# Antibody design review: the HrpB C-terminal domain-containing protein

The target is the bacterial ATP-dependent RNA helicase HrpB C-terminal domain-containing protein.

Target sequence: MCEVLWGMLSYGQQQEVRSIAPSHITVPAGSEIRLEYRLGTEAPVLRVRLQECFGLADTPAVDRGRRPVLMELLSPGFKPVQLTSDLRSFWSGTYFEVRKELRRRYPKHSWPENPLEAEAVRGVQKRR

Starting antibody Fv, with heavy and light chains each numbered sequentially: VH: QVQLVQSGAEVKKPGSSVKVSCKASGYTSILEIINWVRQAPGQGLEWMGWIIPGNSSPYYNPKFKGRVTITADKSTSTAYMELSSLRSEDTAVYYCARGDLEYTMLYWGQGTTVTVSS VL: DIVMTQSPDSLAVSLGERATINCRSSQSLVGSDGYNLLEWYQQKPGQPPKLLIYKASNRASGVPDRFSGSGSGTDFTLTISSLQAEDVAVYYCFHGITPIPTFGGGTKVEIK

Computed backbone of the complex, before any changes:
Amino acid sequence: MCEVLWGMLSYGQQQEVRSIAPSHITVPAGSEIRLEYRLGTEAPVLRVRLQECFGLADTPAVDRGRRPVLMELLSPGFKPVQLTSDLRSFWSGTYFEVRKELRRRYPKHSWPENPLEAEAVRGVQKRR
Amino acid sequence: QVQLVQSGAEVKKPGSSVKVSCKASGYTSILEIINWVRQAPGQGLEWMGWIIPGNSSPYYNPKFKGRVTITADKSTSTAYMELSSLRSEDTAVYYCARGDLEYTMLYWGQGTTVTVSS
Amino acid sequence: DIVMTQSPDSLAVSLGERATINCRSSQSLVGSDGYNLLEWYQQKPGQPPKLLIYKASNRASGVPDRFSGSGSGTDFTLTISSLQAEDVAVYYCFHGITPIPTFGGGTKVEIK
């Protein structure tokens, strides 16, 4: 049913709906991550591994940029690292404490000192 | 070595709430995880949720999200699980378990029996 | 959701014989670090569970050498090479992968 209704919209109408309530967000690593829209919450949830977000300075937003998503940032083993709607604040503060633990536990992954200028990846760092 | 000590057994009426505590005796890192797991009589283990006490980031099993609240108090090294709108099927032993990025549940509390009856 | 299926549901093994427990996941448990993110837990009667194996094959501290884990991707095995009386327990496989960390249904091991 939803696919039939979607197909009835013009391209411009489809783009307008996507700007308000997208089904997915593409992160710097190239992954398309499904947004979880929850009843009774103001913001959908983006659940993504931290290393896929290097280079992403600000929290993605829906509703034409008015509503930041709630980010559930995960380790390479899909364990929680941080729940935040303020990614910029995370990069400038808590990331550095988190980085110490991530480097110890995931030594084959890259955990850059400057995450905003780093290449986002899905897996371990390849030899450089 | 870290030990986890849970609050004592509870007998509750349907419709009420219970709050179980889990106190760690030792150092915690910013990314340590406190899990909550329950086990109904004669049944298997069921994961309820976890929290990162260092940054107060809770995560919930969707089955319980409407009724479970997981919190932590860093100053006392204590995590809490509160289950609301209790039903008879919530009768179980509730465990907390400490893990980190490598182990999900390395150290376990002794368990807290919650009995829901009229 | 990742479904975890254990087999058998129960197992009776003579003292000193080999016990083999299987766990299958509906999706791969390989993390971005390349490790198999499967854990095995032992629960003796009246006790909390205890971690035996992490990352599919690594024994936790203090776990006897007779316990070993193997497998990869979606198929995993816990082996007790020479069953001892104190090994009577229920054994659970587990994955801690979001969004819903999940236990297998458990395998009860008894002395034959």

Every structure and effect here is a computed prediction, unconfirmed by experiment.

## CDR-H2 and CDR-L3

Owing to heavy Y59A + light T98I, the complex is predicted to weaken sharply relative to the starting design, which remains the reference. In that design, heavy Y59 in CDR-H2 rests against target E72 and P80 and hydrogen-bonds to the backbone of target Q82. Light T98 in CDR-L3 touches target L74 and pairs backbone to backbone with target F78. The variant cannot be placed reliably on the target, and this pair alone does not show which replacement is responsible.

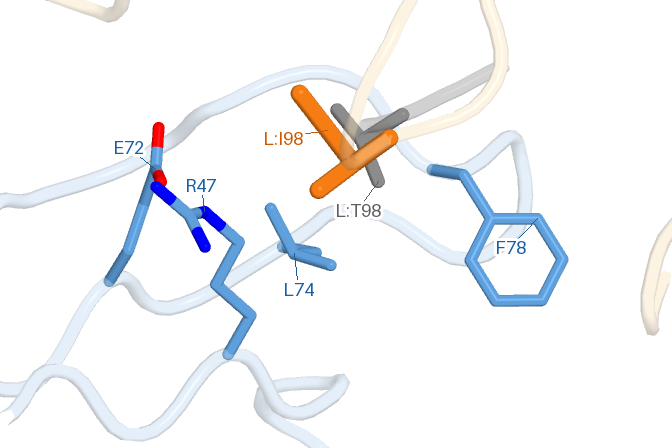
Light T98I near target R47, E72, L74 and F78, with the old side chain gray, the new one orange and target residues blue. Dashes in these pictures mark polar contacts in a single prediction; the description keeps to bonds found in a majority of the models.

Against the target, the light P99S variant is predicted to perform better, and it becomes the reference. The CDR-L3 proline only leans on target R47. Serine keeps that contact, hydrogen-bonds to target E36 and R38, and bonds to E36 through its backbone too. The gain plausibly comes from the hydroxyl and backbone NH that proline lacks. The pose also shifts: heavy Y59 reaches target R38 and V45, and heavy W50 meets target E72, while heavy N55 and S57 lose their bonds to the target backbone.

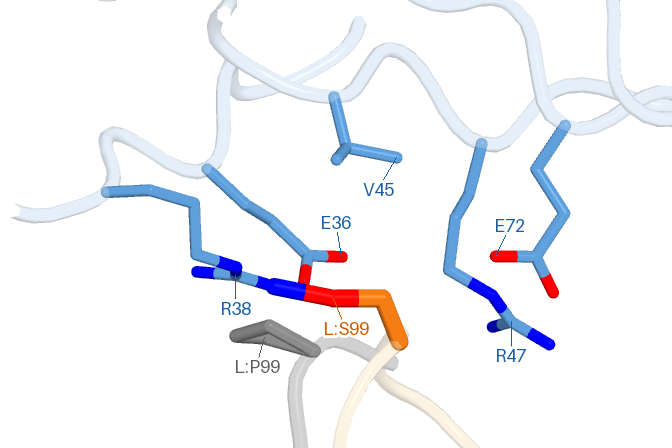
Light P99S near target E36, R38 and R47, with the old binder laid onto the new pose.

## CDR-H3 and CDR-L1

The model says heavy D100W + light D33Y greatly weakens the interface. In the reference, heavy D100 in CDR-H3 forms a salt bridge with target R105, and light D33 in CDR-L1 lies against target F78. With both aspartates turned into large aromatics, no dependable arrangement of the complex emerges. Added bulk or lost negative charge could be the cause, at either position.

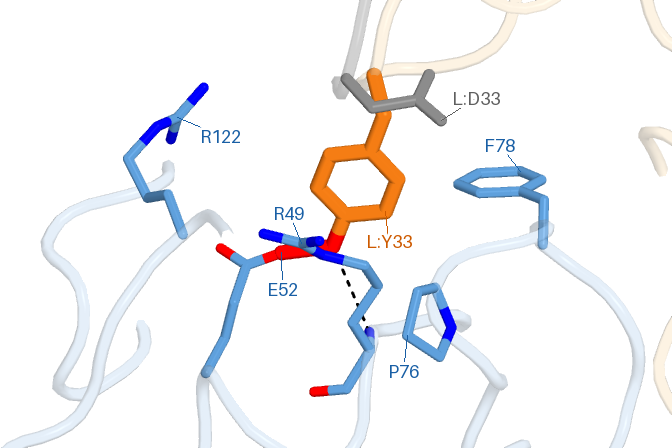
Light D33Y near target R49, E52, P76 and F78.

With heavy D100P, the complex is expected to weaken. Proline gives up the salt bridge and only grazes target R105. Next door, heavy L101 loses its packing against target S75 and its backbone hydrogen bond to target Y106. This suggests that proline's rigid backbone disturbs the loop, so the cost may involve more than the missing charge.

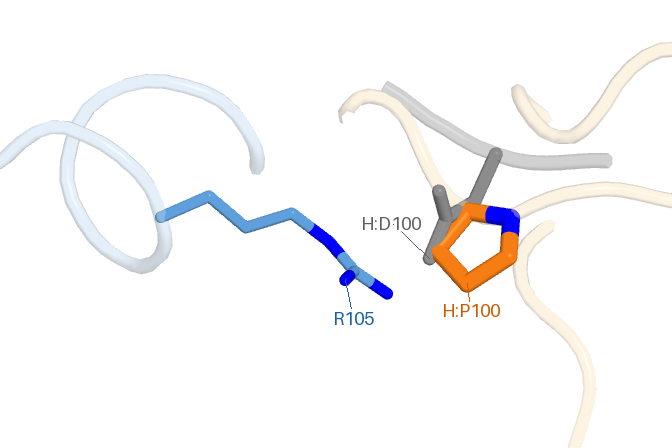
Heavy D100P beside target R105.

The heavy Y103F variant is predicted to perform on par with the reference and is not carried forward. Either ring at this CDR-H3 position makes only glancing contact with target K79, so the tyrosine hydroxyl appears to add little.

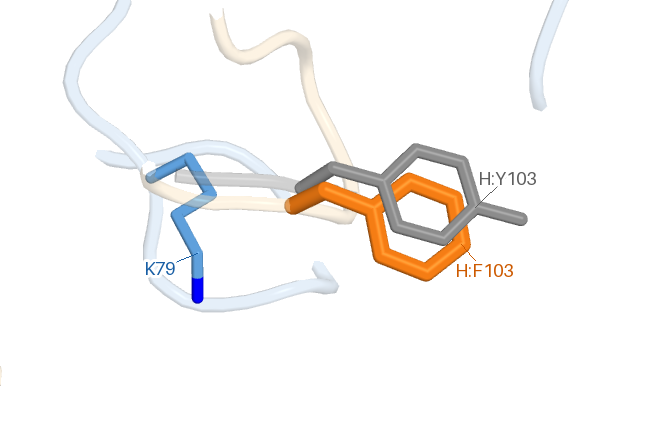
Heavy Y103F beside target K79.

## The light-chain loops and CDR-H1

In the model, light S99H weakens the interface severely. Histidine retains the backbone bond to target E36 and lies against target E36 and V45, but the side-chain bonds to target E36 and R38 disappear, as does the contact with target R47. A new salt bridge from light D33 to target R49 does not make up the difference. Taken with the original proline, this suggests that the site prefers a small hydroxyl side chain and that a free backbone NH is not enough.

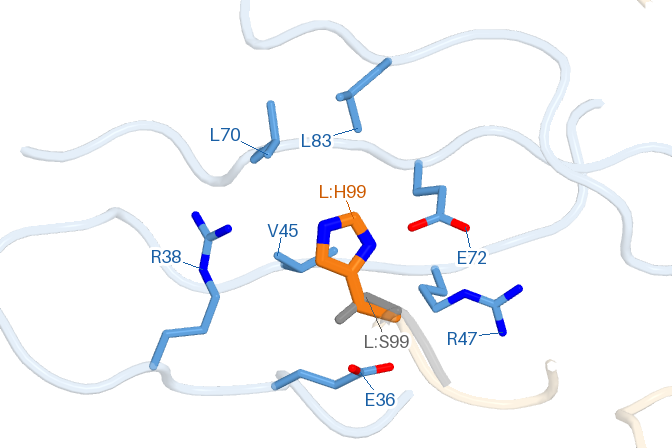
Light S99H among target E36, R38, V45 and R47.

After light L37T, the modelled complex holds about as well as before, and the reference keeps its leucine. That CDR-L1 leucine sits against target F78, whereas the shorter threonine finds no lasting partner. The contact seems dispensable in this setting.

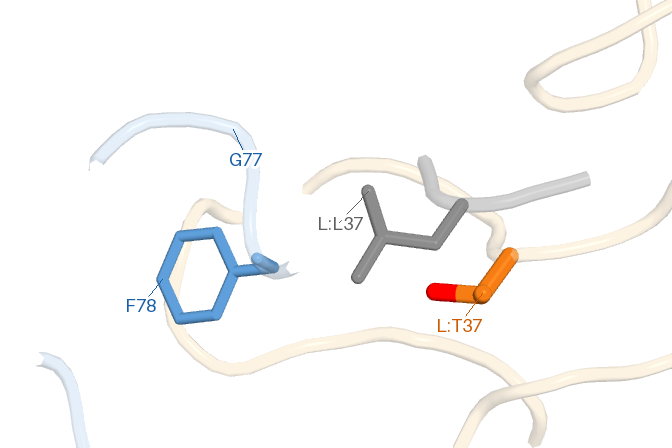
Light L37T near target G77 and F78.

Against the target, the light T98I variant is predicted to perform far worse than the reference. Threonine touches target E36 in the current pose, and with isoleucine the antibody has no reliable placement. Both side chains are beta-branched, so the lost hydroxyl or the extra bulk may matter, although the contacts do not say which. This replacement could also account for the earlier result with heavy Y59A, whose own effect remains unknown.

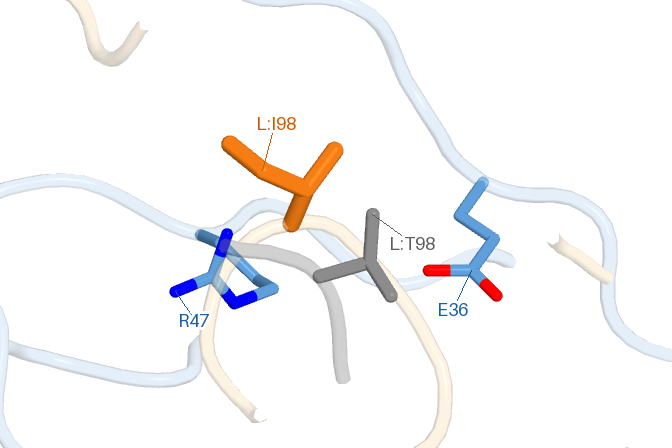
Light T98I near target E36 and R47.

The model says heavy I30T + light T98I weakens the interface by a wide margin. In the reference, heavy I30 in CDR-H1 contacts target E97 and light T98 contacts target E36, but the variant's pose is too uncertain to assign new contacts. Since light T98I is very damaging alone, all that can be said of heavy I30T is that it offers no rescue.

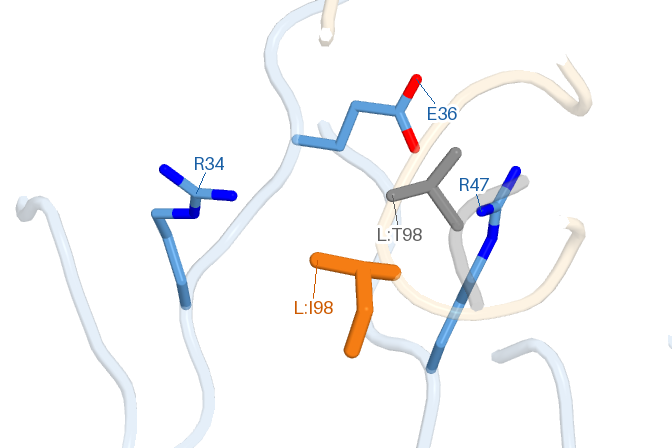
Light T98I near target R34, E36 and R47.

## The heavy-chain loops beside target L83 and K79

With heavy S57N, the predicted complex stays about as strong as before, and the replacement is not kept. Serine at this CDR-H2 position just brushes target L83. The longer asparagine packs against that leucine and hydrogen-bonds to its backbone. The extra bond brings no clear benefit, perhaps because it only replaces one made with water.

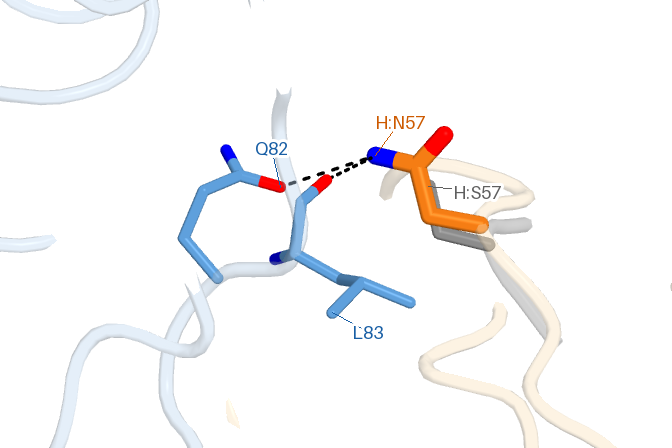
Heavy S57N near target Q82 and L83.

The heavy Y103I variant is predicted to outperform the reference and takes its place. Isoleucine, like tyrosine, hardly reaches target K79, so direct contacts do not explain the gain. Because phenylalanine makes no clear difference here, a branched aliphatic side chain may suit the shape of CDR-H3 better than a ring. The salt bridge between heavy D100 and target R105 is lost in this variant, which supports the idea that heavy D100P suffers from more than losing that bridge.

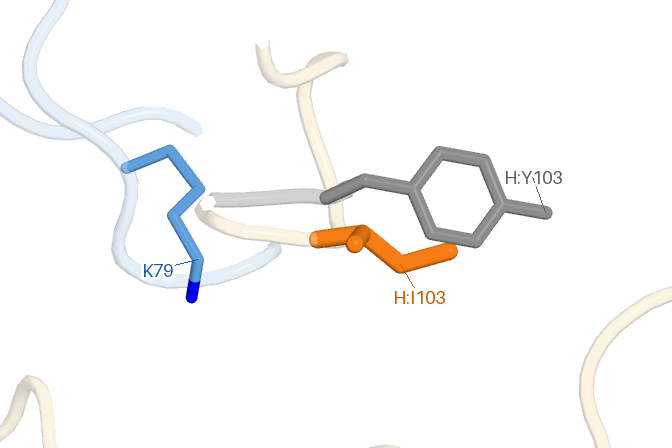
Heavy Y103I beside target K79.

According to the model, heavy P58T leaves the strength of the interface much as it is, and proline stays. Both residues sit at the fringe of target L83. Elsewhere, heavy I30 gains contact with target E97, and heavy N55 bonds to the backbone of target V81 and settles against target Q82, which heavy I52 lets go. These rearrangements yield no net advantage.

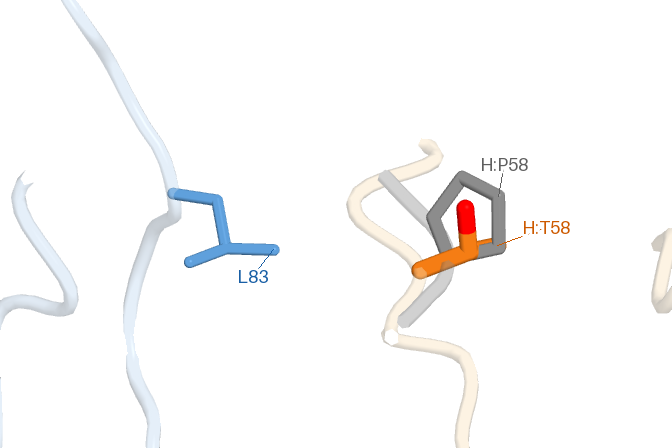
Heavy P58T beside target L83.

## The loops around target F78 and K79

Owing to light Y35T + light G96D, the complex is predicted to strengthen, and both replacements enter the reference. In CDR-L1, light Y35 has no persistent target contact, and threonine only skims target F78. In CDR-L3, light D96 keeps glycine's backbone bond to target R47 and adds salt bridges to target R47 and K79. Heavy Y27 also gains a hydrogen bond to target R104, and light D33 packs against target R49. A carboxylate between two basic residues is an appealing explanation, but neither replacement is tested alone.

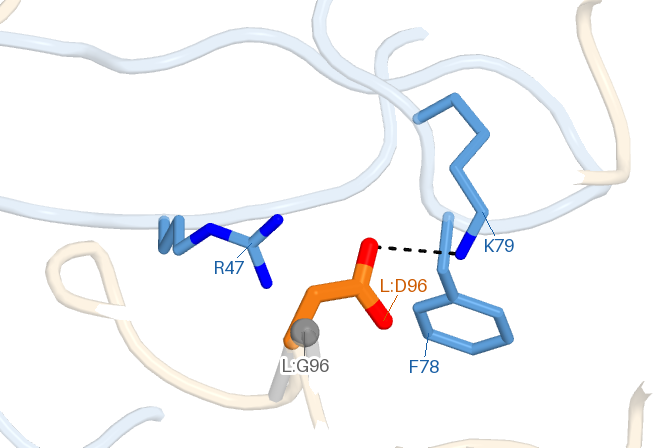
Light G96D near target R47, F78 and K79.

Against the target, the heavy L101V + light L37G variant is expected to perform worse than the reference. Heavy L101 lies against target S75, R105 and Y106, with bonds from its backbone to S75 and Y106. The shorter valine loses the contact with target R105 and the bond to target Y106, while glycine at light 37 leaves target F78. Heavy E102, light S32 and light D33 also lose contacts, though heavy I30 and light S99 gain some. The tolerance for light L37T points toward valine as the cause, but glycine could do its own harm by loosening CDR-L1.

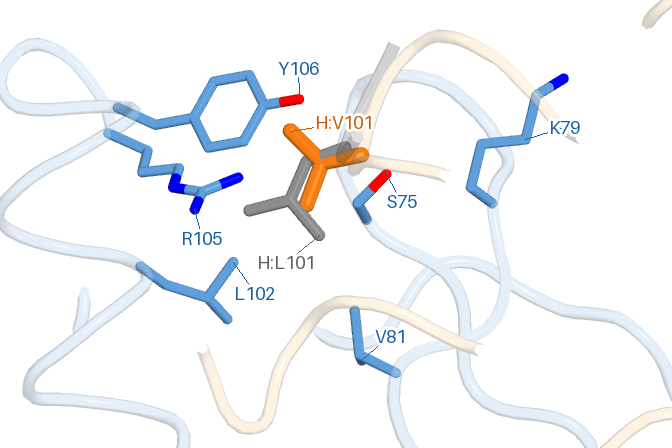
Heavy L101V among target S75, L102, R105 and Y106.

The model says light G31R leaves the interface about as strong as before, so the reference stands. Glycine in CDR-L1 scarcely meets target F78. Arginine lies against that ring and hydrogen-bonds to the backbone of target R47, but brings its own positive charge close to that residue's. Light T35 and K55 gain contacts with target F78 and G77, respectively, while light S32 loses its bond to target E52 and light D33 its packing against target R49. The gains and costs appear to cancel.

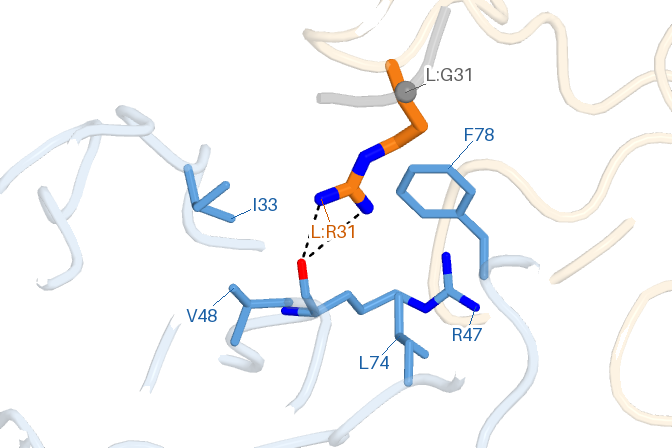
Light G31R near target R47, V48, L74 and F78.

With heavy T104K + light G31Q, the computed strength of the complex is essentially unchanged, and neither replacement is kept. The longer side chains turn marginal contacts into closer ones, heavy K104 in CDR-H3 with target K79 and light Q31 with target F78. Light S32 and D33 lose the same contacts as with light G31R, and heavy Y27 loses its bond to target R104. A long side chain at light 31 may simply trade its neighbours' contacts for its own.

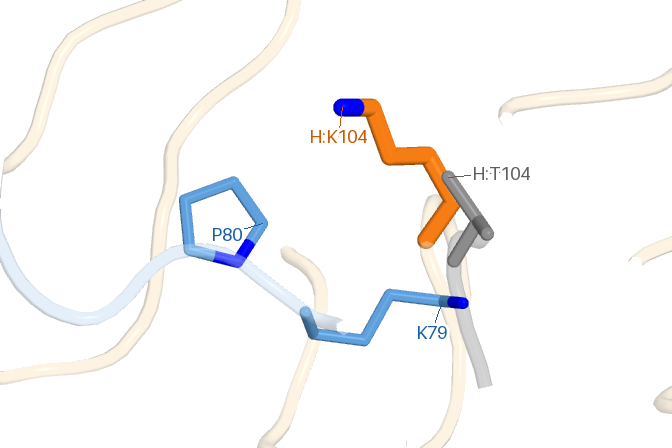
Heavy T104K near target K79 and P80.

## The interface as a whole

The best design carries heavy Y103I + light Y35T + light G96D + light P99S. It is predicted to engage the target far better than the starting design, and its interface is modelled with confidence.

Final sequence: VH: QVQLVQSGAEVKKPGSSVKVSCKASGYTSILEIINWVRQAPGQGLEWMGWIIPGNSSPYYNPKFKGRVTITADKSTSTAYMELSSLRSEDTAVYYCARGDLEITMLYWGQGTTVTVSS VL: DIVMTQSPDSLAVSLGERATINCRSSQSLVGSDGTNLLEWYQQKPGQPPKLLIYKASNRASGVPDRFSGSGSGTDFTLTISSLQAEDVAVYYCFHDITSIPTFGGGTKVEIK

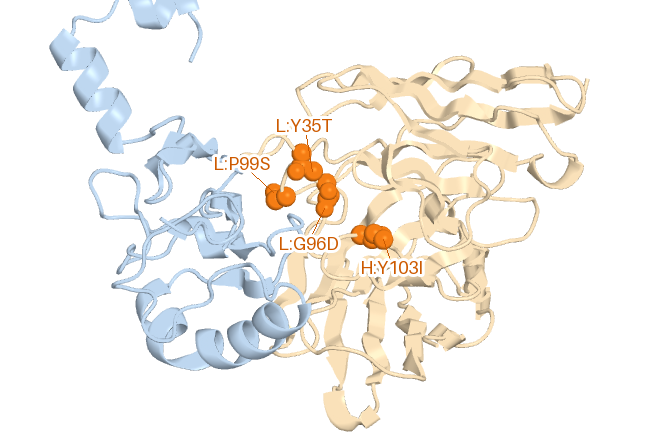
The whole final complex, with the target pale blue, the binder pale orange and side chains that differ from the start as orange spheres.

On the light chain, the predictions favor compact polar side chains facing the target's charged residues. Light S99 is the clearest case, bonding to target E36 and R38, with threonine preferred over isoleucine beside it at light 98. Light D96, favored together with light T35, pairs with target R47 and K79. Light S32 and D33 extend this network to target E52 and R49.

On the heavy chain, the favored design relies largely on hydrophobic packing. Heavy I33, W50 and I52 gather around target P80, heavy L31 covers target V81, V98 and L102, and heavy Y59 spans target R38 and L83, though none of these is varied alone. In CDR-H3, the predictions support keeping heavy L101 against target S75, R105 and Y106, and prefer isoleucine to the aromatics tried at heavy 103.

They argue against isoleucine at light 98, histidine at light 99 and proline at heavy 100, and against the pairs heavy D100W + light D33Y and heavy L101V + light L37G. Longer side chains at heavy 57, heavy 104 and light 31 add contacts without a predicted gain, so a new contact is best judged alongside whatever the rest of the interface gives up.